The starting design was a 63-residue minibinder that, as modelled, laid three helices against an Lcl C-terminal domain-containing protein from Campylobacter.

The target sequence, possibly a single domain of that protein, was: MTKFTSALLACLLCSSAAFGFDPIGFIKKTVSDEGDITAGFDRNNRLGVVKDDVYKLMWQDSYGKDMSPLVIPSIEEQNSHDKLVTYAEAVRYCDDLNFAGFDDWRLPTVNELLSITDDTRFNPAINKAFKNVAYKINDKGEKIYGRYWSSTKYADDSSNAWFVNFRDGDGDWSDISLRYFVRCVRQY

The starting binder sequence was: MTKREREEAARDLVRMHRDLGDPDNEMSPEDKRAQAKKARETMRKLMTPEGQAELARQKRKAQ

Predicted starting complex, target first:
Amino acid sequence: MTKFTSALLACLLCSSAAFGFDPIGFIKKTVSDEGDITAGFDRNNRLGVVKDDVYKLMWQDSYGKDMSPLVIPSIEEQNSHDKLVTYAEAVRYCDDLNFAGFDDWRLPTVNELLSITDDTRFNPAINKAFKNVAYKINDKGEKIYGRYWSSTKYADDSSNAWFVNFRDGDGDWSDISLRYFVRCVRQY
Amino acid sequence: MTKREREEAARDLVRMHRDLGDPDNEMSPEDKRAQAKKARETMRKLMTPEGQAELARQKRKAQ
Repeated sequence: MTKFTSALLACLLCSSAAFGFDPIGFIKKTVSDEGDITAGFDRNNRLGVVKDDVYKLMWQDSYGKDMSPLVIPSIEEQNSHDKLVTYAEAVRYCDDLNFAGFDDWRLPTVNELLSITDDTRFNPAINKAFKNVAYKINDKGEKIYGRYWSSTKYADDSSNAWFVNFRDGDGDWSDISLRYFVRCVRQY
Repeated sequence: MTKREREEAARDLVRMHRDLGDPDNEMSPEDKRAQAKKARETMRKLMTPEGQAELARQKRKAQ
């Protein structure tokens, strides 16, 4: 028992050399997977969803034409975008969503949205498993990744709610009449 | 956190959010990521009733 670790390493090296097994590739995959075992995201490309096995959450990551991440707002479009929704519209969109064979979608809490951020990235500061992240175009023609409503109200104040800005991966709150993007979630 | 520390943190957070969104910002991608991380840490420190009230005040002041 005291030599358990040494025997494991020696066994791997001996076995792999004989049969064309790639122990370095296996070790890299095992370490990477084990290093991400409890916090990994897994995208299903056919369904357009991302699963989080830590919190047992499933995220919407595919949209119809009218809700696709876009684009190129003129100033007029920024003020009246039908792809951008008020807080109430965001709640209703998720509650009414039938997607990927499920109908129990909801607007995520701010903590749930923060859980998909990636602090090693910027603009967008979101886990790379997510392929459909909304952005606006600024005056220099640059993509600025967008703000997403959460269901979390600011301190019981019904006139403000939290959002997450995936430009920098931070939460803030704003007037519920403003228009942001929406990403629905469900518990599985 | 003291009142002065709270006021400074809230002012700094408003500034950091503004700077990260400024198209003329010439920070490197690495420095932007570091500032975004610092902004998130600052927000966590302000997640008290007093901190949120001060942040709301600083946001109005910056308008």

All structures and outcomes described here were computed with a structural model, and none was verified by experiment.

In the binder's first helix, His17 hydrogen-bonded to target Asp170 and Leu20 lay against target Phe122 and Asp168, while Pro23 and Asp24 in the following loop met target Lys140. The second helix placed Lys32, Arg33 and Ala36 around target Phe122, Arg40 against the loop bearing target Gly169, and Met43 and Met47 on target Trp162. From the third helix, Gln52 reached target Tyr154 and Trp162, Ala56 touched target Trp173, and Lys59 formed a salt bridge with target Asp172. Each design was made by mutating the incumbent, the best binder up to that point, and was compared with it.

The first design combined glutamine in place of His17 with tryptophan in place of Gly21, and the calculation favored it. Gln17 kept the hydrogen bond to target Asp170 and added one to the backbone of target Gly171. Where glycine had only grazed target Arg167, the broad indole ring rested on the target's Ile144, Asn165 and Arg167. Nearby, binder Leu20 exchanged its contact with target Phe122 for a backbone hydrogen bond to Arg167, and the salt bridge to target Lys140 disappeared. The added packing and hydrogen bonding plausibly outweighed the losses, although neither mutation was tested alone. Both were carried forward.

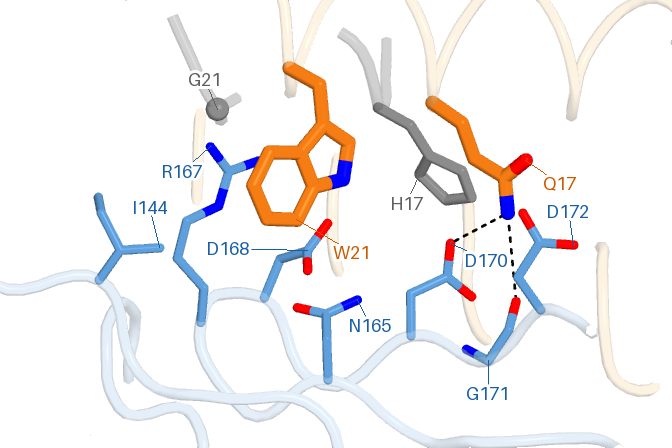
Glutamine in place of His17 and tryptophan in place of Gly21, with old side chains in gray, new ones in orange, and target residues including Ile144, Arg167 and Asp170 in blue. Only one of the repeated predictions is pictured each time, with dashes for its possible hydrogen bonds; the text follows the consensus of the predictions, so the two can differ.

Methionine in place of Leu20 made the design much less likely to bind, by the model. The backbone hydrogen bond to target Arg167 gave way to packing against target Asp168, and the neighboring Trp21 lost contact with target Ile144. The longer, unbranched side chain may have unsettled this end of the first helix.

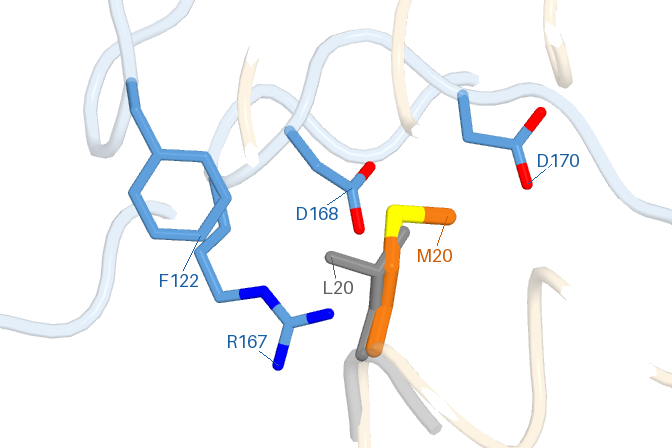
Methionine in place of Leu20, beside target Phe122, Arg167 and Asp168.

Isoleucine in place of Pro29 was favored by the calculation and became part of the incumbent. Neither residue made lasting contact with the target from this position early in the second helix, so the contacts did not explain the gain. An effect on the binder's own conformation was one possibility.

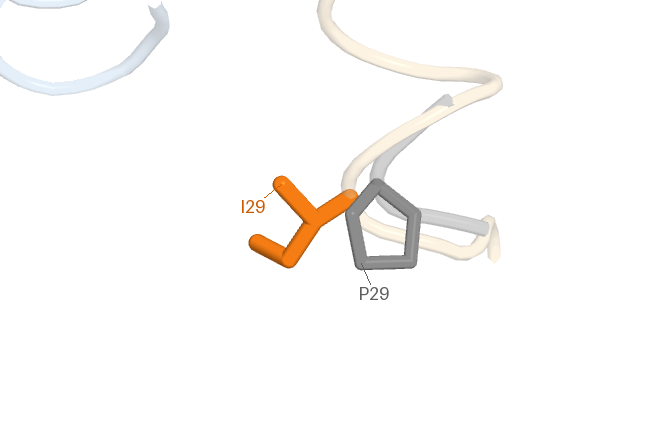
Isoleucine in place of Pro29, with no target residue near enough to be drawn.

With aspartate in place of Gln17, the design was strongly disfavored. The neutral amide had hydrogen-bonded to target Asp170, whereas the carboxylate brought a negative charge close to both Asp168 and Asp170. Binder Trp21 also lost a hydrogen bond that it made to Asp168 in the incumbent. Repulsion from this acidic loop was the likely cause.

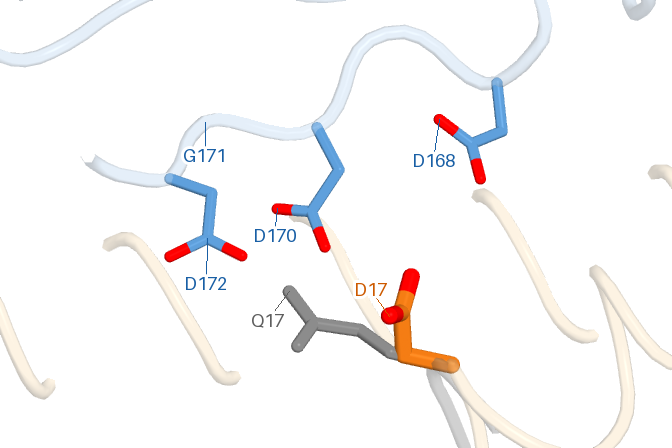
Aspartate in place of Gln17, near target Asp168, Asp170 and Asp172.

Alanine in place of Trp21 left the design less likely to bind, by the model. Tryptophan had covered target Ile144, Arg167 and Asp168 and hydrogen-bonded to the last of these, but the methyl group scarcely reached Arg167. New contacts with target Phe122 and a restored salt bridge to target Lys140 did not compensate, which suggested that the large ring contributed in its own right.

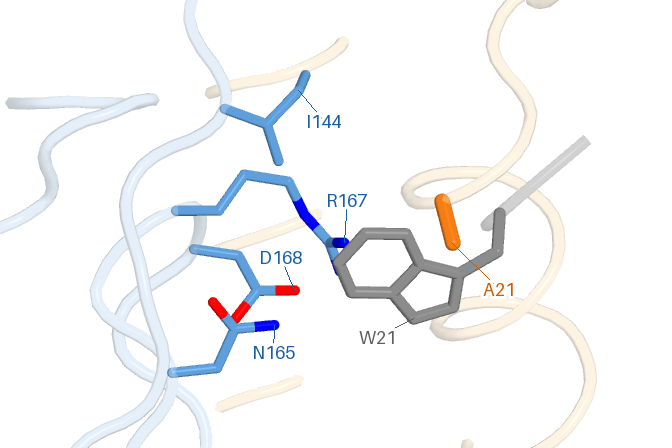
Alanine in place of Trp21, with target Ile144, Asn165, Arg167 and Asp168.

Asparagine in place of Trp21 was heavily disfavored by the calculation. It hydrogen-bonded to target Arg167 but supplied none of the ring's packing. Elsewhere, binder Gln17 and Arg40 lost their hydrogen bonds to target Asp170 and Gly169, respectively. A small polar group appeared to be a poor substitute for an aromatic surface, perhaps because its hydrogen bond merely replaced one with water.

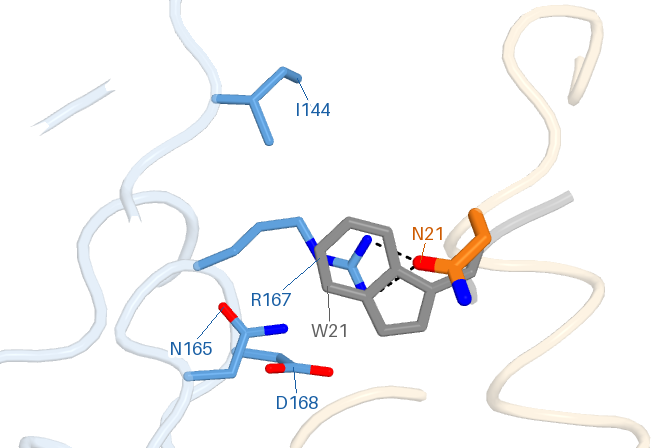
Asparagine in place of Trp21, facing target Ile144, Asn165, Arg167 and Asp168.

In the second helix, histidine in place of Arg33 made binding far less likely in the model. Arginine had stretched along target Thr120, Arg121 and Phe122, and the shorter imidazole side chain reached only the latter two. The hydrogen bonds from binder Trp21 to target Asp168 and from binder Arg40 to target Gly169 were also lost. Reach along this target loop seemed to matter.

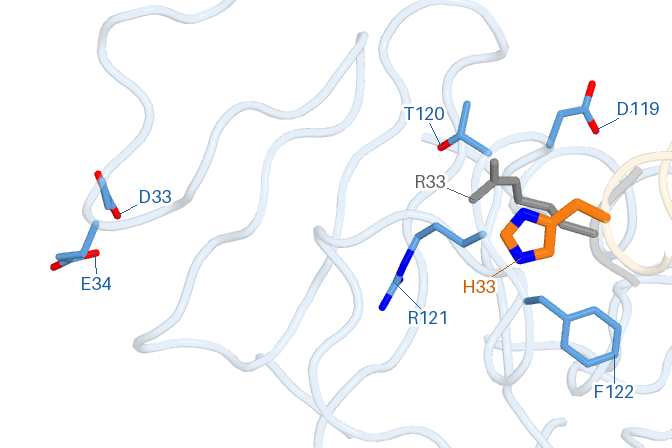
Histidine in place of binder Arg33, alongside target Thr120, Arg121 and Phe122.

A design with alanine in place of Leu55 was strongly disfavored. Leucine had leaned from the third helix onto target Trp173, while alanine had no persistent contact with the target, and binder Trp21 again lost its hydrogen bond. The shortened side chain probably left uncovered a hydrophobic surface that leucine had shielded from water.

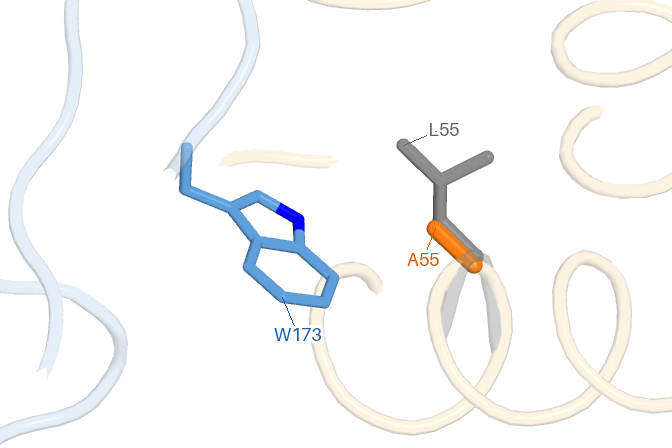
Alanine in place of Leu55, next to target Trp173.

Methionine in place of Arg33 was disfavored by the calculation. It preserved the packing against target Thr120, Arg121 and Phe122, although binder Arg40 lost its hydrogen bond to the backbone of target Gly169. The penalty was smaller than with histidine, suggesting that a long, flexible chain did part of arginine's job. The remainder may have depended on positive charge near target Asp119.

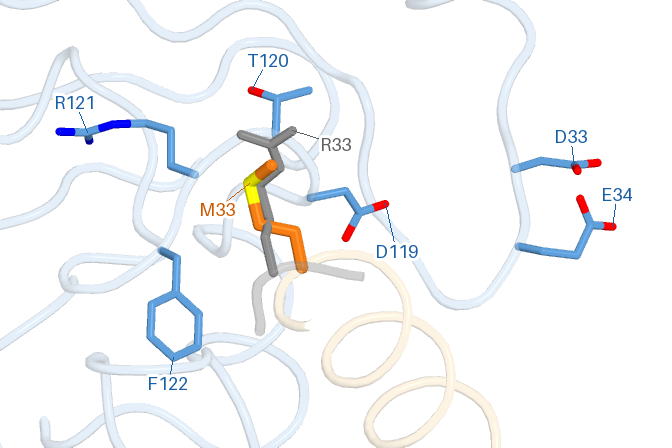
Methionine in place of binder Arg33, with target Asp119, Thr120, Arg121 and Phe122.

Serine in place of Trp21, together with asparagine in place of Leu55, gave a design much less likely to bind, by the model. Serine offered a hydrogen bond to target Arg167 instead of the indole's broad contact, and asparagine only brushed target Trp162 and Trp173. The two effects could not be separated, but the result agreed with the earlier losses of hydrophobic packing at each position.

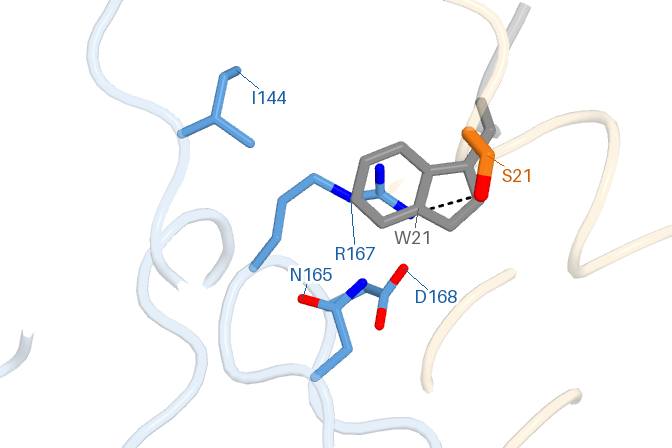
Serine in place of Trp21, near target Ile144, Asn165, Arg167 and Asp168.

When serine stood in place of Ala36, the calculation disfavored the design by a wide margin. Both residues sat against target Phe122 and Asp168, and binder Arg40 even gained contact with target Asp119, so the contacts offered no clear explanation. Burying a hydroxyl without a hydrogen-bonding partner may have been costly.

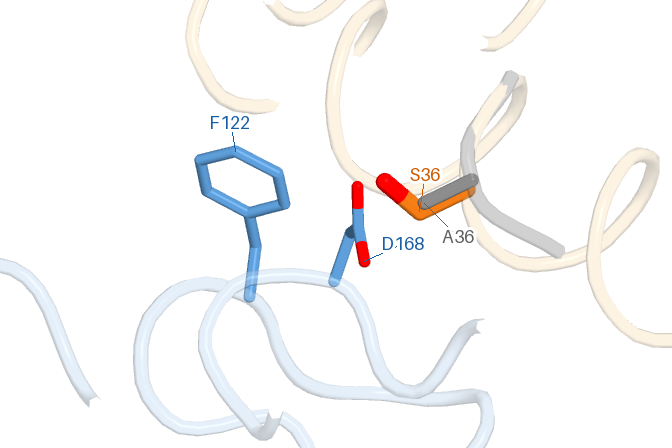
Serine in place of Ala36, beside target Phe122 and Asp168.

Arginine in place of Lys37 sharply lowered the modelled likelihood of binding. Either side chain lay against target Asp119 with the same positive charge, and the only other change was a new contact between binder Ile29 and target Phe122. Nothing in these contacts accounted for so large a penalty from a conservative mutation.

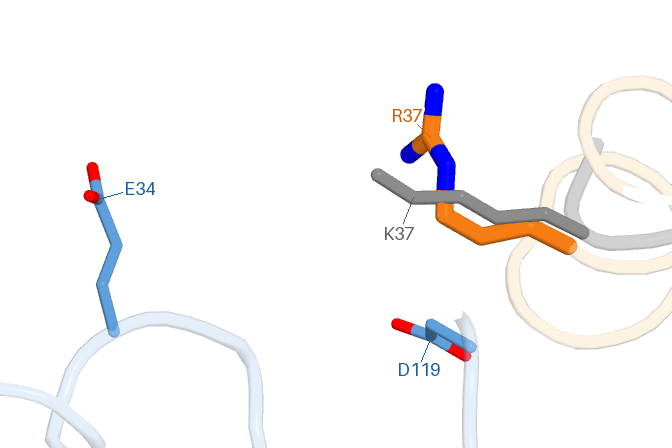
Arginine in place of Lys37, with the target's Glu34 and Asp119.

Leucine in place of Arg44 made the design more likely to bind, by the model, and the mutation was retained. Both side chains made only glancing contact with target Leu114, and binder Arg40 lost a salt bridge to target Asp119, so no new interaction explained the gain. Leucine may have suited the nearby nonpolar surface, or eased charge crowding in the basic second helix.

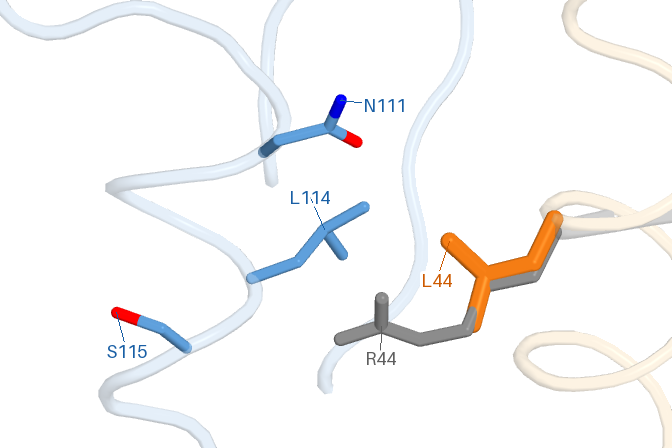
Leucine in place of Arg44, near target Asn111, Leu114 and Ser115.

Leucine in place of Lys59 was strongly disfavored relative to the new incumbent. Lysine had paired with target Asp172, and after the mutation the model could no longer place the binder reliably. No new contacts could be read, but the salt bridge had probably helped to position the third helix.

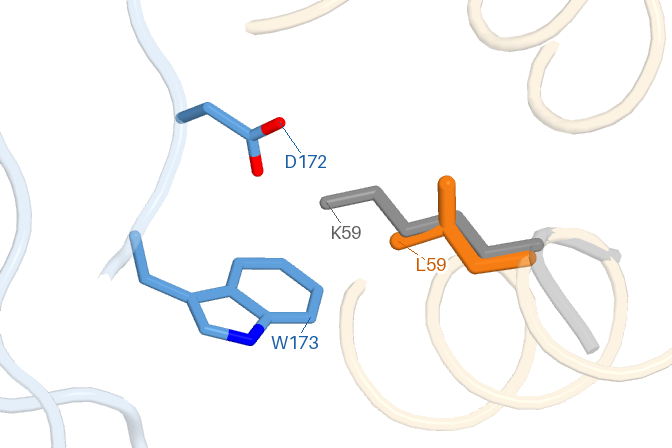
Leucine in place of Lys59, overlaid on the incumbent's pose beside target Asp172 and Trp173.

With phenylalanine in place of Arg33, binding became far less likely by the model. Arginine's contacts with target Thr120, Arg121 and Phe122 were replaced by an arrangement too uncertain to interpret. Taken with histidine and methionine, this suggested that the position tolerated a rigid ring less well than a flexible chain.

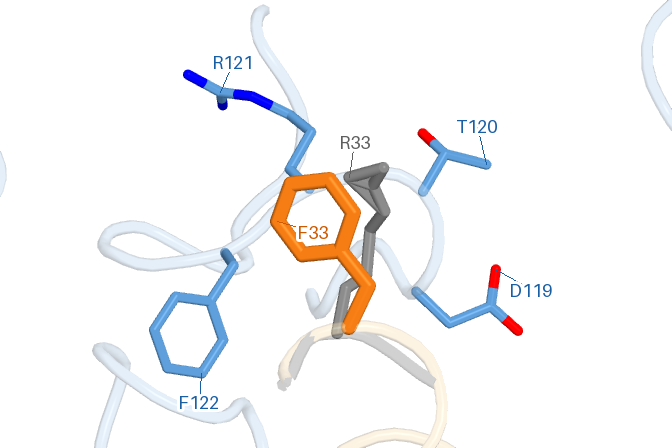
Phenylalanine in place of Arg33, superimposed on the incumbent's pose with target Thr120, Arg121 and Phe122.

A design pairing lysine in place of Gln17 with glutamine in place of Met43 was heavily disfavored by the calculation. In the incumbent, Gln17 hydrogen-bonded to target Asp170, and Met43 nestled among the target's Leu114, Trp162, Asp170 and Gly171. The variant yielded no dependable placement. A polar amide may have fitted methionine's partly hydrophobic site poorly, but neither mutation could be blamed individually.

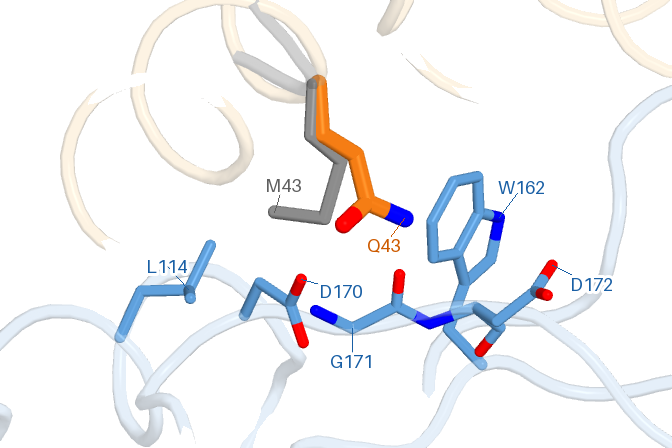
Glutamine in place of Met43, laid onto the incumbent's pose among target Leu114, Trp162, Asp170 and Gly171.

The best design overall carried glutamine in place of His17, tryptophan in place of Gly21, isoleucine in place of Pro29 and leucine in place of Arg44. By the model, it was far more likely to bind than the starting design, and its interface was predicted with confidence.

Its sequence was: MTKREREEAARDLVRMQRDLWDPDNEMSIEDKRAQAKKARETMLKLMTPEGQAELARQKRKAQ

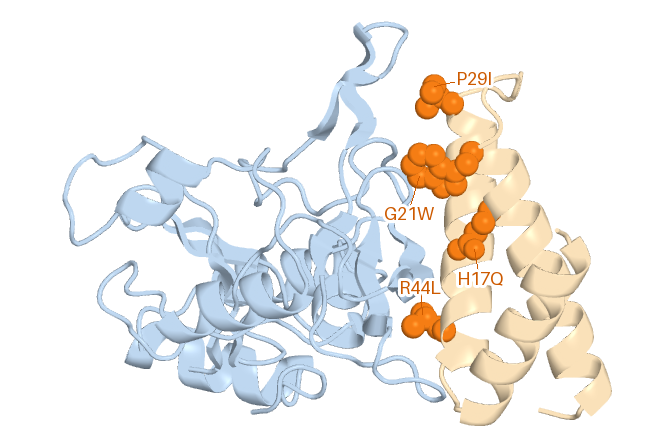
The whole final complex, with the target in pale blue, the binder in pale orange, and side chains that differ from the start as orange spheres.

Against this target, the predictions favored a binder that covered exposed hydrophobic side chains while complementing the acidic stretch from target Asp168 to Asp172. In the binder's first helix, that meant a neutral hydrogen-bond donor at position 17, leucine at 20, and tryptophan at 21 to span target Ile144, Arg167 and Asp168. In the second, it meant a long, positive arginine at 33 and a small, nonpolar alanine at 36 beside target Phe122, with lysine at 37 against target Asp119. Methionines at 43 and 47 covered target Trp162, though neither was varied alone, and isoleucine at 29 and leucine at 44 were preferred despite little or no target contact. The third helix was best served by leucine at 55 on target Trp173 and lysine at 59 opposite target Asp172.

The calculations argued against negative charge at binder position 17, small or polar replacements for the bulky residues at 21 and 55, rings at 33, a hydroxyl at 36 and loss of the charge at 59. Even methionine at 20 and arginine at 37 were strongly disfavored, so chemical similarity alone did not make a mutation safe at this predicted interface.